# Substitutions in a minibinder against a bacterial DUF4314 protein

The target is a bacterial DUF4314 domain-containing protein.

Target sequence: MIDRSRAGVRCHTVRLLRTVEGNLPRGSQGAVESETENLGRHLILVRWDTGFSVPVFPEEIEIEELNFAAAA

Starting binder sequence: SSEEELRLRVRFFRKAALREVVRLSEKMEGMSDEEAREELRKFLEFLVGFGEDVPESIAEEVIREAAERLPERYRRLFLEVLREYEREASQ

The predicted pose of the binder on its target:
């Protein structure tokens, strides 16, 4: 099942990620498109600011849920 | 729509499989063949489980593409793992 409840949430990589579509240096930024969980594996599909979308595991990124608590 | 949902599942599956090939190729460097086989079994289970959400022909295509993108050593091990899986699934 595709979960889009966090679509648009900003995130960044916490290390270099090598992908078939290109490398994402540490600190690369993107927006969550969707998420899925299958057989206990949680994957997050991110549209990176470079323009391509590549899924990552939660430990490979940091979610930027900034300003929600500060804006209150 | 159900058609849009299917497209999203297929897109996600292809991208996840190919990302995992790159990740596993790095992880398996330095592993013994036995250790790499275990990782490749987990990878096959991932592909089979995720592939149940897409048409069978697409799942087979993605599995073949993943195998072809593995380095030669791990491709041979993966094909052995796949044959074992197919034999066990047949009885």
């Amino acid at each position: 099942m595709i979960d889009r409840s966090r679509a648009g949430v900003r995130c960044h990589t916490v290390r270099l990620l090598r992908t078939v579509e290109g490398n994402l240096p540490r600190g690369s930024q993107g927006a969550v498109e969707s998420e899925t969980e299958n057989l206990g594996r949680h994957l997050i599909l991110v549209r990176w600011d470079t323009g391509f979308s590549v899924p990552v595991f939660p430990e490979e990124i940091e979610i930027e849920e900034l300003n929600f608590a500060a804006a209150a | 729509s159900s058609e849009e949902e299917l497209r999203l599942r297929v897109r996600f599956f292809r991208k996840a499989a190919l990302r995992e090939v790159v990740r596993l190729s790095e992880k398996m460097e330095g592993m013994s063949d036995e250790e790499a086989r275990e990782e490749l079994r987990k990878f096959l289970e991932f592909l089979v489980g995720f592939g149940e959400d897409v048409p069978e022909s697409i799942a087979e295509e993605v599995i073949r593409e993943a195998a072809e993108r593995l380095p030669e050593r791990y491709r041979r091990l993966f094909l052995e793992v796949l044959r074992e899986y197919e034999r066990e699934a047949s009885q």

All structures and changes in binding described here are computed predictions rather than measurements.

## Variant 1: A36V

With A36V, the predicted affinity of the binder for the target stays about where it was. Neither alanine nor valine at this helix 2 position makes lasting contact with the target, so the extra bulk has nothing there to grip. Elsewhere, binder R19 trades packing against target T19 for a hydrogen bond to the backbone of target P55. The starting design remains the template.

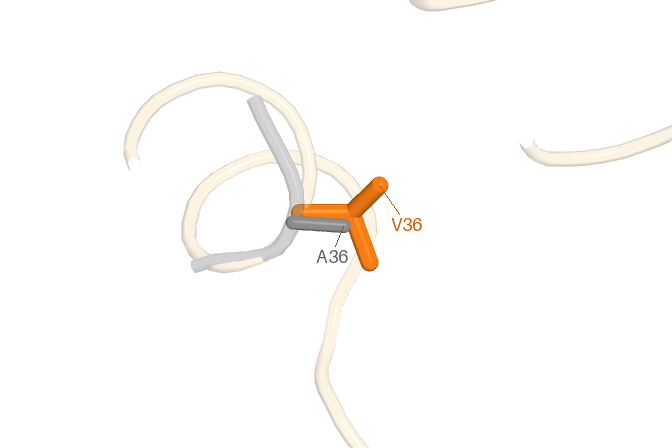
A36V with the old binder laid onto the new pose and no target residue near enough to draw; close-ups show old side chains in gray, new ones in orange and target residues in blue. In every panel, a dashed line is a polar contact in that particular model; the text follows the consensus of the predictions, so the two can differ.

## Variant 2: K15E

The K15E variant is predicted to bind the target less well. In helix 1, K15 forms a salt bridge with target E21, hydrogen-bonds to the backbone of S53 and rests against S53 and P55. The variant cannot be placed reliably on the target. Reversing the charge presumably replaces attraction to E21 with repulsion, and the template keeps its lysine.

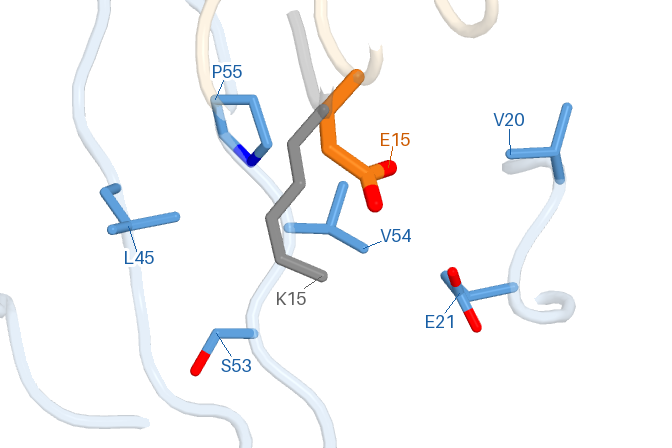
K15E with target V20, E21, L45, S53, V54 and P55.

## Variant 3: F50L

Incorporating F50L is expected to leave affinity essentially unaltered. F50, in helix 2, lies against target T36, N38 and L43. Leucine loses T36 but still reaches the other two, which suggests that a smaller hydrophobic side chain can do most of the ring's work. With no gain, the substitution is not adopted.

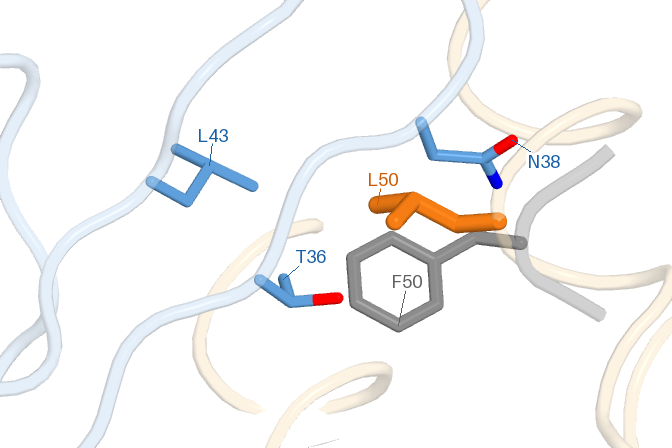
F50L with target T36, N38 and L43.

## Variant 4: R11N

With R11N, the predicted affinity falls. From helix 1, R11 makes a salt bridge with target E33 and a hydrogen bond to S53, whereas the variant has no well-defined binding mode. Asparagine is polar, but it is neutral and much shorter, so it probably cannot replace either interaction. R11 stays.

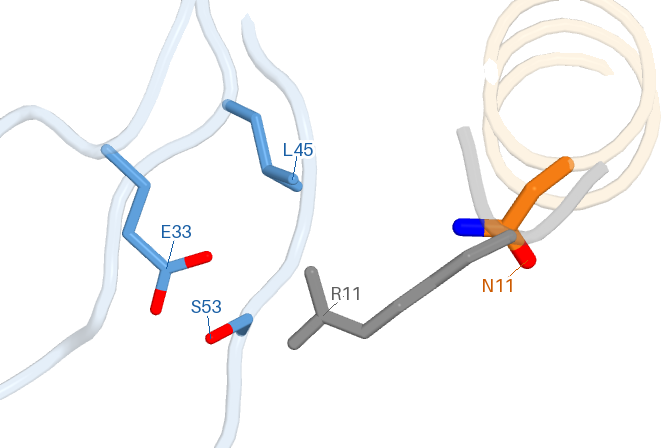
R11N with target E33, L45 and S53.

## Variant 5: G49N

The G49N variant binds the target better, according to the prediction. Glycine at this helix 2 position offers only a backbone hydrogen bond to target N38. Asparagine also hydrogen-bonds to N38 and adds packing against target L39, while nearby binder F46 gains contact with N38. A small amide seems to suit this partly polar patch. Binder R19 shifts as it did in variant 1, where nothing was gained, so the local contacts are the likelier cause. This variant becomes the template.

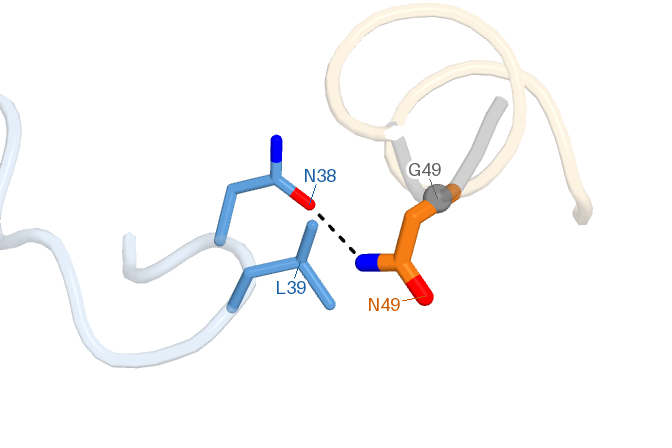
G49N with target N38 and L39.

## Variant 6: R9Q

Incorporating R9Q is predicted to boost affinity. R9, in helix 1, only grazes I2 near the target's N-terminus, whereas glutamine settles against it. A shorter, uncharged side chain may be easier to accommodate beside a hydrophobic residue. R9Q joins G49N in the template.

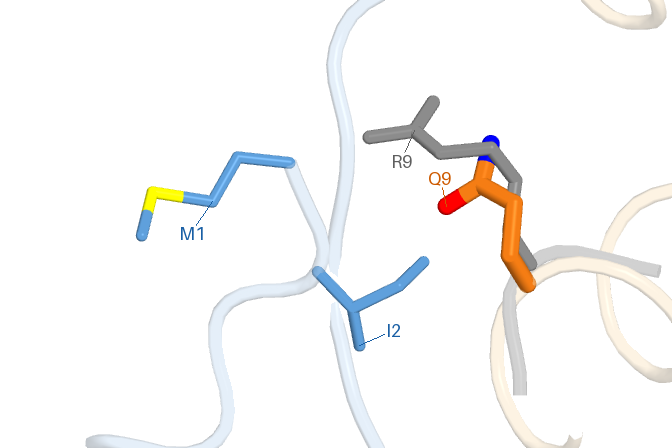
R9Q with target M1 and I2.

## Variant 7: K15I

With K15I, the predicted affinity falls sharply. In the current template, K15 pairs with target E21 and packs against L45, S53 and P55. With isoleucine, no dependable complex emerges. Like glutamate, isoleucine gives up the salt bridge, and its β-branched shape may also fit poorly in the helix and against this surface. The template is unchanged.

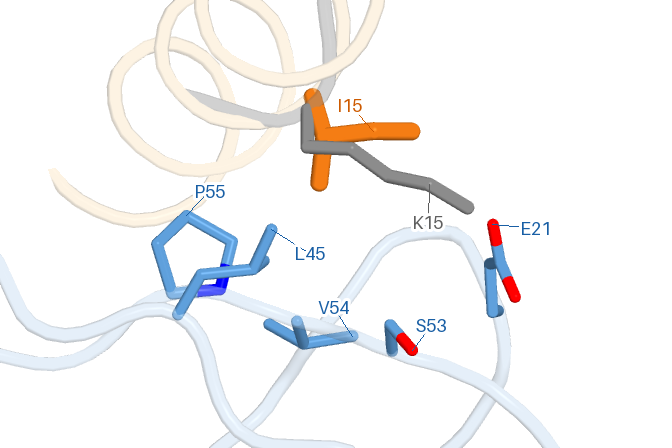
K15I laid onto the earlier design's pose, with target E21, L45, S53, V54 and P55.

## Variant 8: K15L

The K15L variant is expected to bind the target more weakly. Leucine preserves the packing against target L45 and P55 but loses S53 and the salt bridge with E21. Elsewhere, binder E45 gains contact with target L39, and binder R23 loses contact with target F57. Leucine fares less badly than its isomer isoleucine, so shape appears to matter as well as charge. The template retains K15.

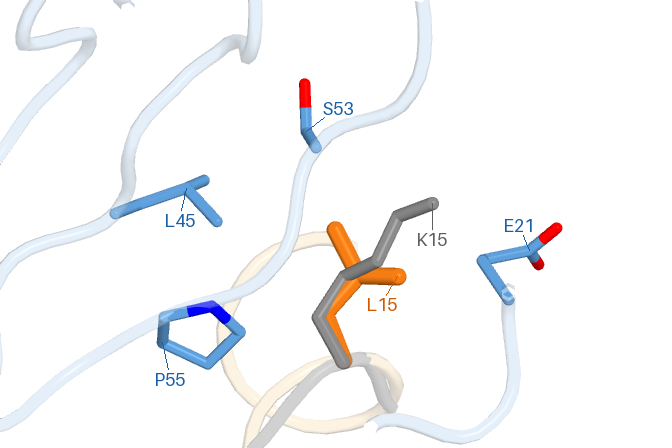
K15L with target E21, L45, S53 and P55.

## Variant 9: F12L+V22M+F50Y

Incorporating F12L+V22M+F50Y is predicted to reduce affinity greatly. In the template, F12 of helix 1 covers a broad patch formed by target I2, S34 to T36, L43 to L45 and P55. V22, further along that helix, lies against target R18, T19 and V20, and F50 against T36, N38 and L43.

The variant's position on the target is uncertain. Leucine may underfill the space around F12, but the longer methionine or the tyrosine hydroxyl could also be responsible. None of these substitutions is kept.

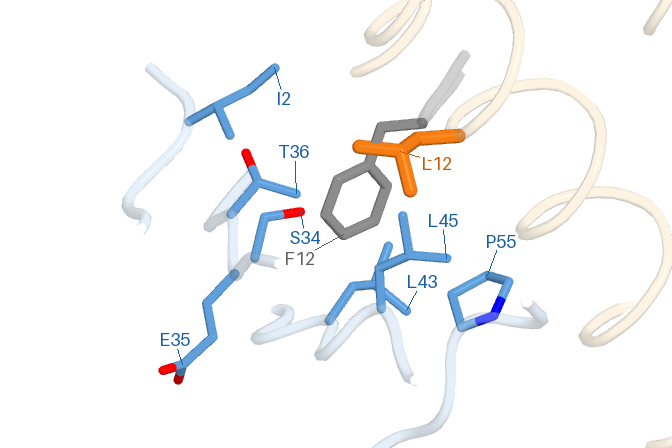
F12L with target I2, S34, E35, T36, L43, L45 and P55.

## Variant 10: K15L+R19Q+E20M

With K15L+R19Q+E20M, all in helix 1, the predicted affinity rises. L15 again packs against target L45 and P55 without the bridge to E21. R19 had a salt bridge with target E60 and a hydrogen bond to the backbone of P55. Q19 instead hydrogen-bonds to the backbone of target R18 and V20, keeps the packing on V54 and P55, and adds T19. E20 only brushed target F57, whereas M20 packs against the ring. Meanwhile, binder R23 takes over the bridge to target E60 and no longer sits near the like charge of target R41, and binder L18 gains contact with target V20.

Glutamine's amide can both donate and accept hydrogen bonds, which suits a loop backbone, and methionine is a natural partner for an aromatic ring. Because K15L alone was unfavorable, the gain probably depends on R19Q, E20M or both. All three substitutions enter the template.

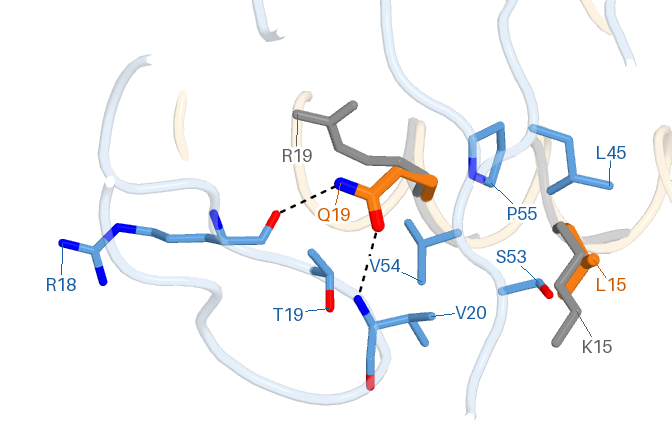
R19Q and K15L with target R18, T19, V20, L45, S53, V54 and P55.

## Variant 11: V21A

The V21A variant is predicted to bind the target about equally well. Although position 21 lies in helix 1 between interface residues, neither valine nor alanine consistently touches the target. Trimming it costs no contact, and the template stays as it is.

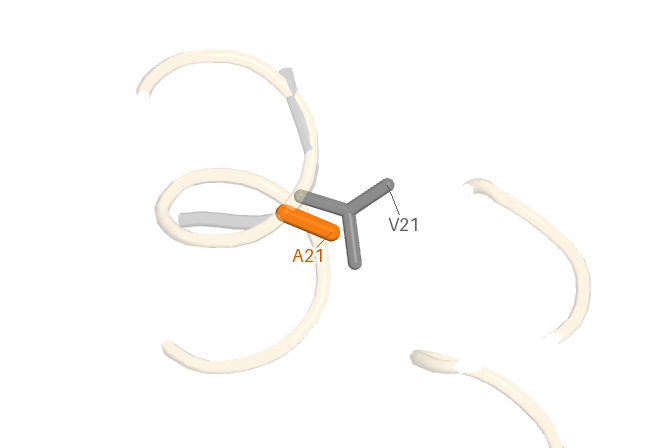
V21A, with no target residue near enough to draw.

## Variant 12: Q19R+L24V+F50M

Incorporating Q19R+L24V+F50M is expected to reduce affinity. R19 recovers its salt bridge with target E60 and its hydrogen bond to the P55 backbone, but gives up glutamine's bonds to the backbone of target R18 and V20 and its contact with T19. Position 24, in helix 1, has no stable target contact before or after. M50 keeps the packing against target T36, N38 and L43, although the backbone hydrogen bond to N38 is lost.

The result fits a preference for glutamine at 19, but the other substitutions may contribute. The template is retained.

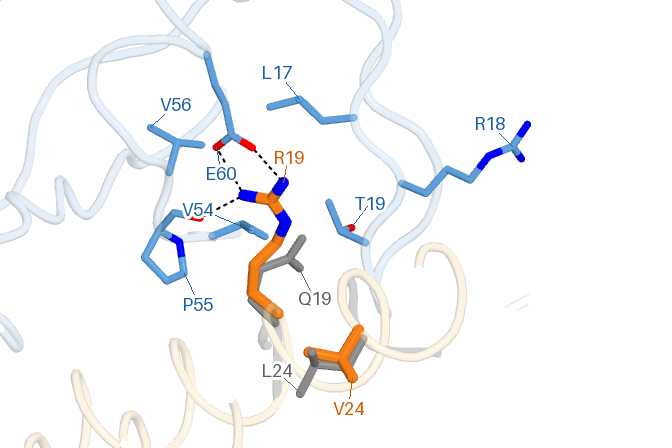
Q19R and L24V with target L17, R18, T19, V54, P55, V56 and E60.

## Variant 13: L8R+F12R+Q19R

With L8R+F12R+Q19R, the predicted affinity drops steeply. In helix 1 of the template, L8 lightly touches target I2 and R4, F12 covers the patch that includes I2, L43 and L45, and Q19 bonds to the target's loop backbone. No convincing complex is found for the variant. Burying a charge in place of F12 is a plausible cause, and R8 might be repelled by target R4, but these effects cannot be separated from that of Q19R. The variant is set aside.

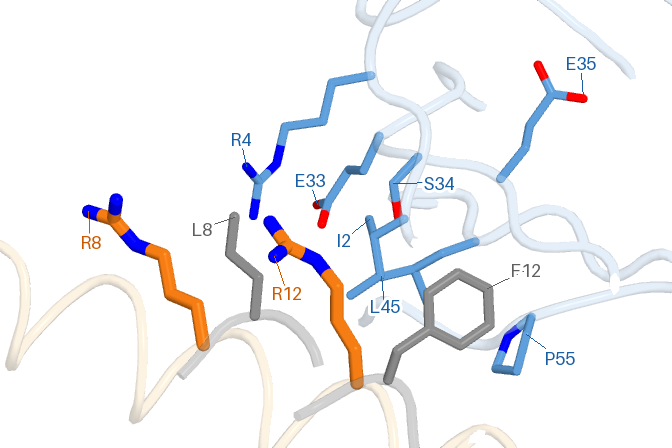
F12R and L8R with target I2, R4, E33, S34, E35, L45 and P55.

## Variant 14: L15F+L18A+E26A

The L15F+L18A+E26A variant is predicted to bind the target far less well. These helix 1 substitutions replace L15, which contacts target L45 and P55, L18, which contacts V20, and E26, which forms a salt bridge with target R18. The resulting binding mode is unresolved. Phenylalanine may crowd its site, while the alanines remove a hydrophobic contact and a charge pair, and any of these could matter. None is carried forward.

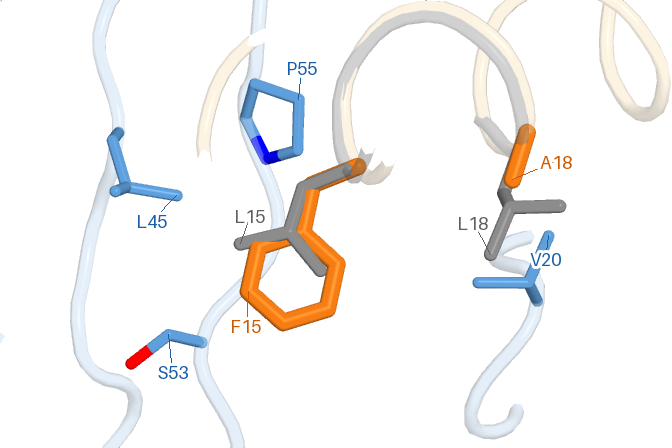
L15F and L18A with target V20, L45, S53 and P55.

## Variant 15: F46E

Incorporating F46E is predicted to reduce affinity substantially. F46, in helix 2, packs against target N38 and L43 and makes a backbone hydrogen bond to N38. Glutamate loses these interactions and instead contacts target L39 and R41, forming a salt bridge with the latter. The new charge pair apparently cannot repay the loss of the ring's packing, perhaps because water competes for charged groups. F46 remains in the template.

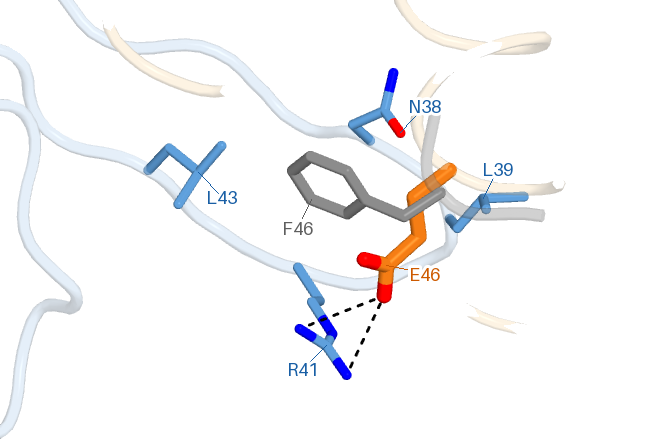
F46E with target N38, L39, R41 and L43.

## Variant 16: L15F+R23L+F50R

With L15F+R23L+F50R, the predicted affinity falls markedly, and the binder cannot be positioned with any certainty. The larger ring again replaces L15 beside target L45 and P55. R23L removes a helix 1 side chain that lies against target F57 and pairs with target E60. F50R brings a charge to the site next to target T36, N38 and L43. L15F is shared with variant 14, but it never appears alone, so its role is unproven. The template is unchanged.

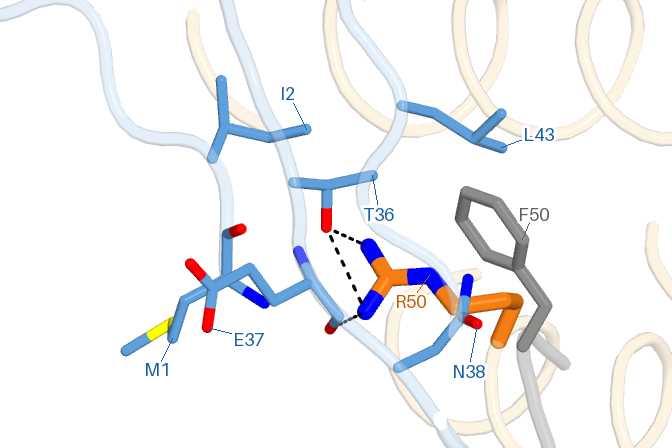
F50R with target M1, I2, T36, E37, N38 and L43.

## Variant 17: E60R

The E60R variant is expected to bind the target about as well as the template. Binder position 60 lies in helix 3 and makes no persistent target contact with either side chain. That probably explains why a charge reversal is tolerated here, unlike at position 15. The substitution is not adopted.

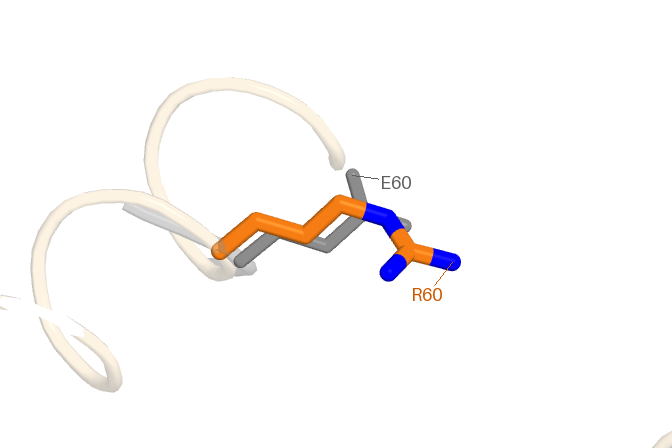
Binder E60R, with no target residue near enough to draw.

## What the predictions favor

The best design is variant 10, which carries R9Q+K15L+R19Q+E20M+G49N. It is predicted to bind far better than the starting design, and its interface is modelled with confidence.

Final binder sequence: SSEEELRLQVRFFRLAALQMVVRLSEKMEGMSDEEAREELRKFLEFLVNFGEDVPESIAEEVIREAAERLPERYRRLFLEVLREYEREASQ

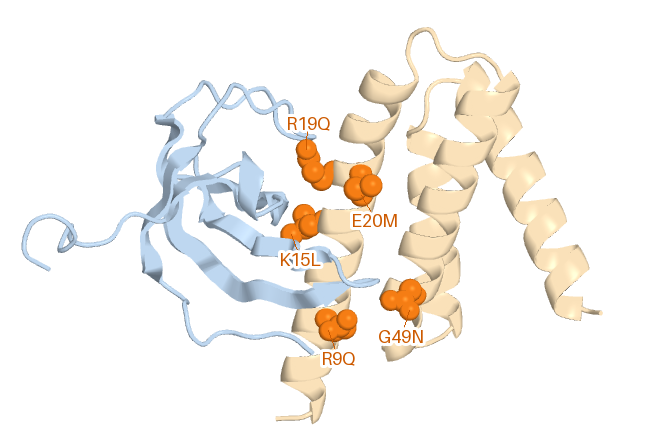
The final complex, with the target in pale blue, the binder in pale orange and side chains that differ from the start as orange spheres.

The predictions favor hydrophobic cover for the target's strands around L43 and L45, supplied by binder F12 in helix 1 and F46 and F50 in helix 2. Leucine can stand in at 50, at least in the starting design. F12 was replaced only in combinations, but its broad contacts argue for keeping the ring.

Around this patch, neutral amides are favored at binder 9, against target I2, and at binder 49, beside target N38 and L39. Glutamine at 19, bonded to the target's loop backbone, and methionine at 20, against target F57, are favored as a set with leucine at 15. Without those partners, lysine is preferred at 15, where it pairs with target E21. Binder 11 calls for a long, positive side chain facing target E33. The best design also retains L18 and V22 against the target's R18 to V20 loop, and salt bridges from binder R23 and E26 to target E60 and R18.

The predictions argue against glutamate or isoleucine at 15, a short neutral side chain at 11, and trading the ring at 46 for a negative charge, even when a salt bridge results. Combinations that put arginine at 12 or 50, or phenylalanine at 15, also fare badly. The single substitutions tried away from the contact surface, at binder 21, 36 and 60, offer no predicted gain.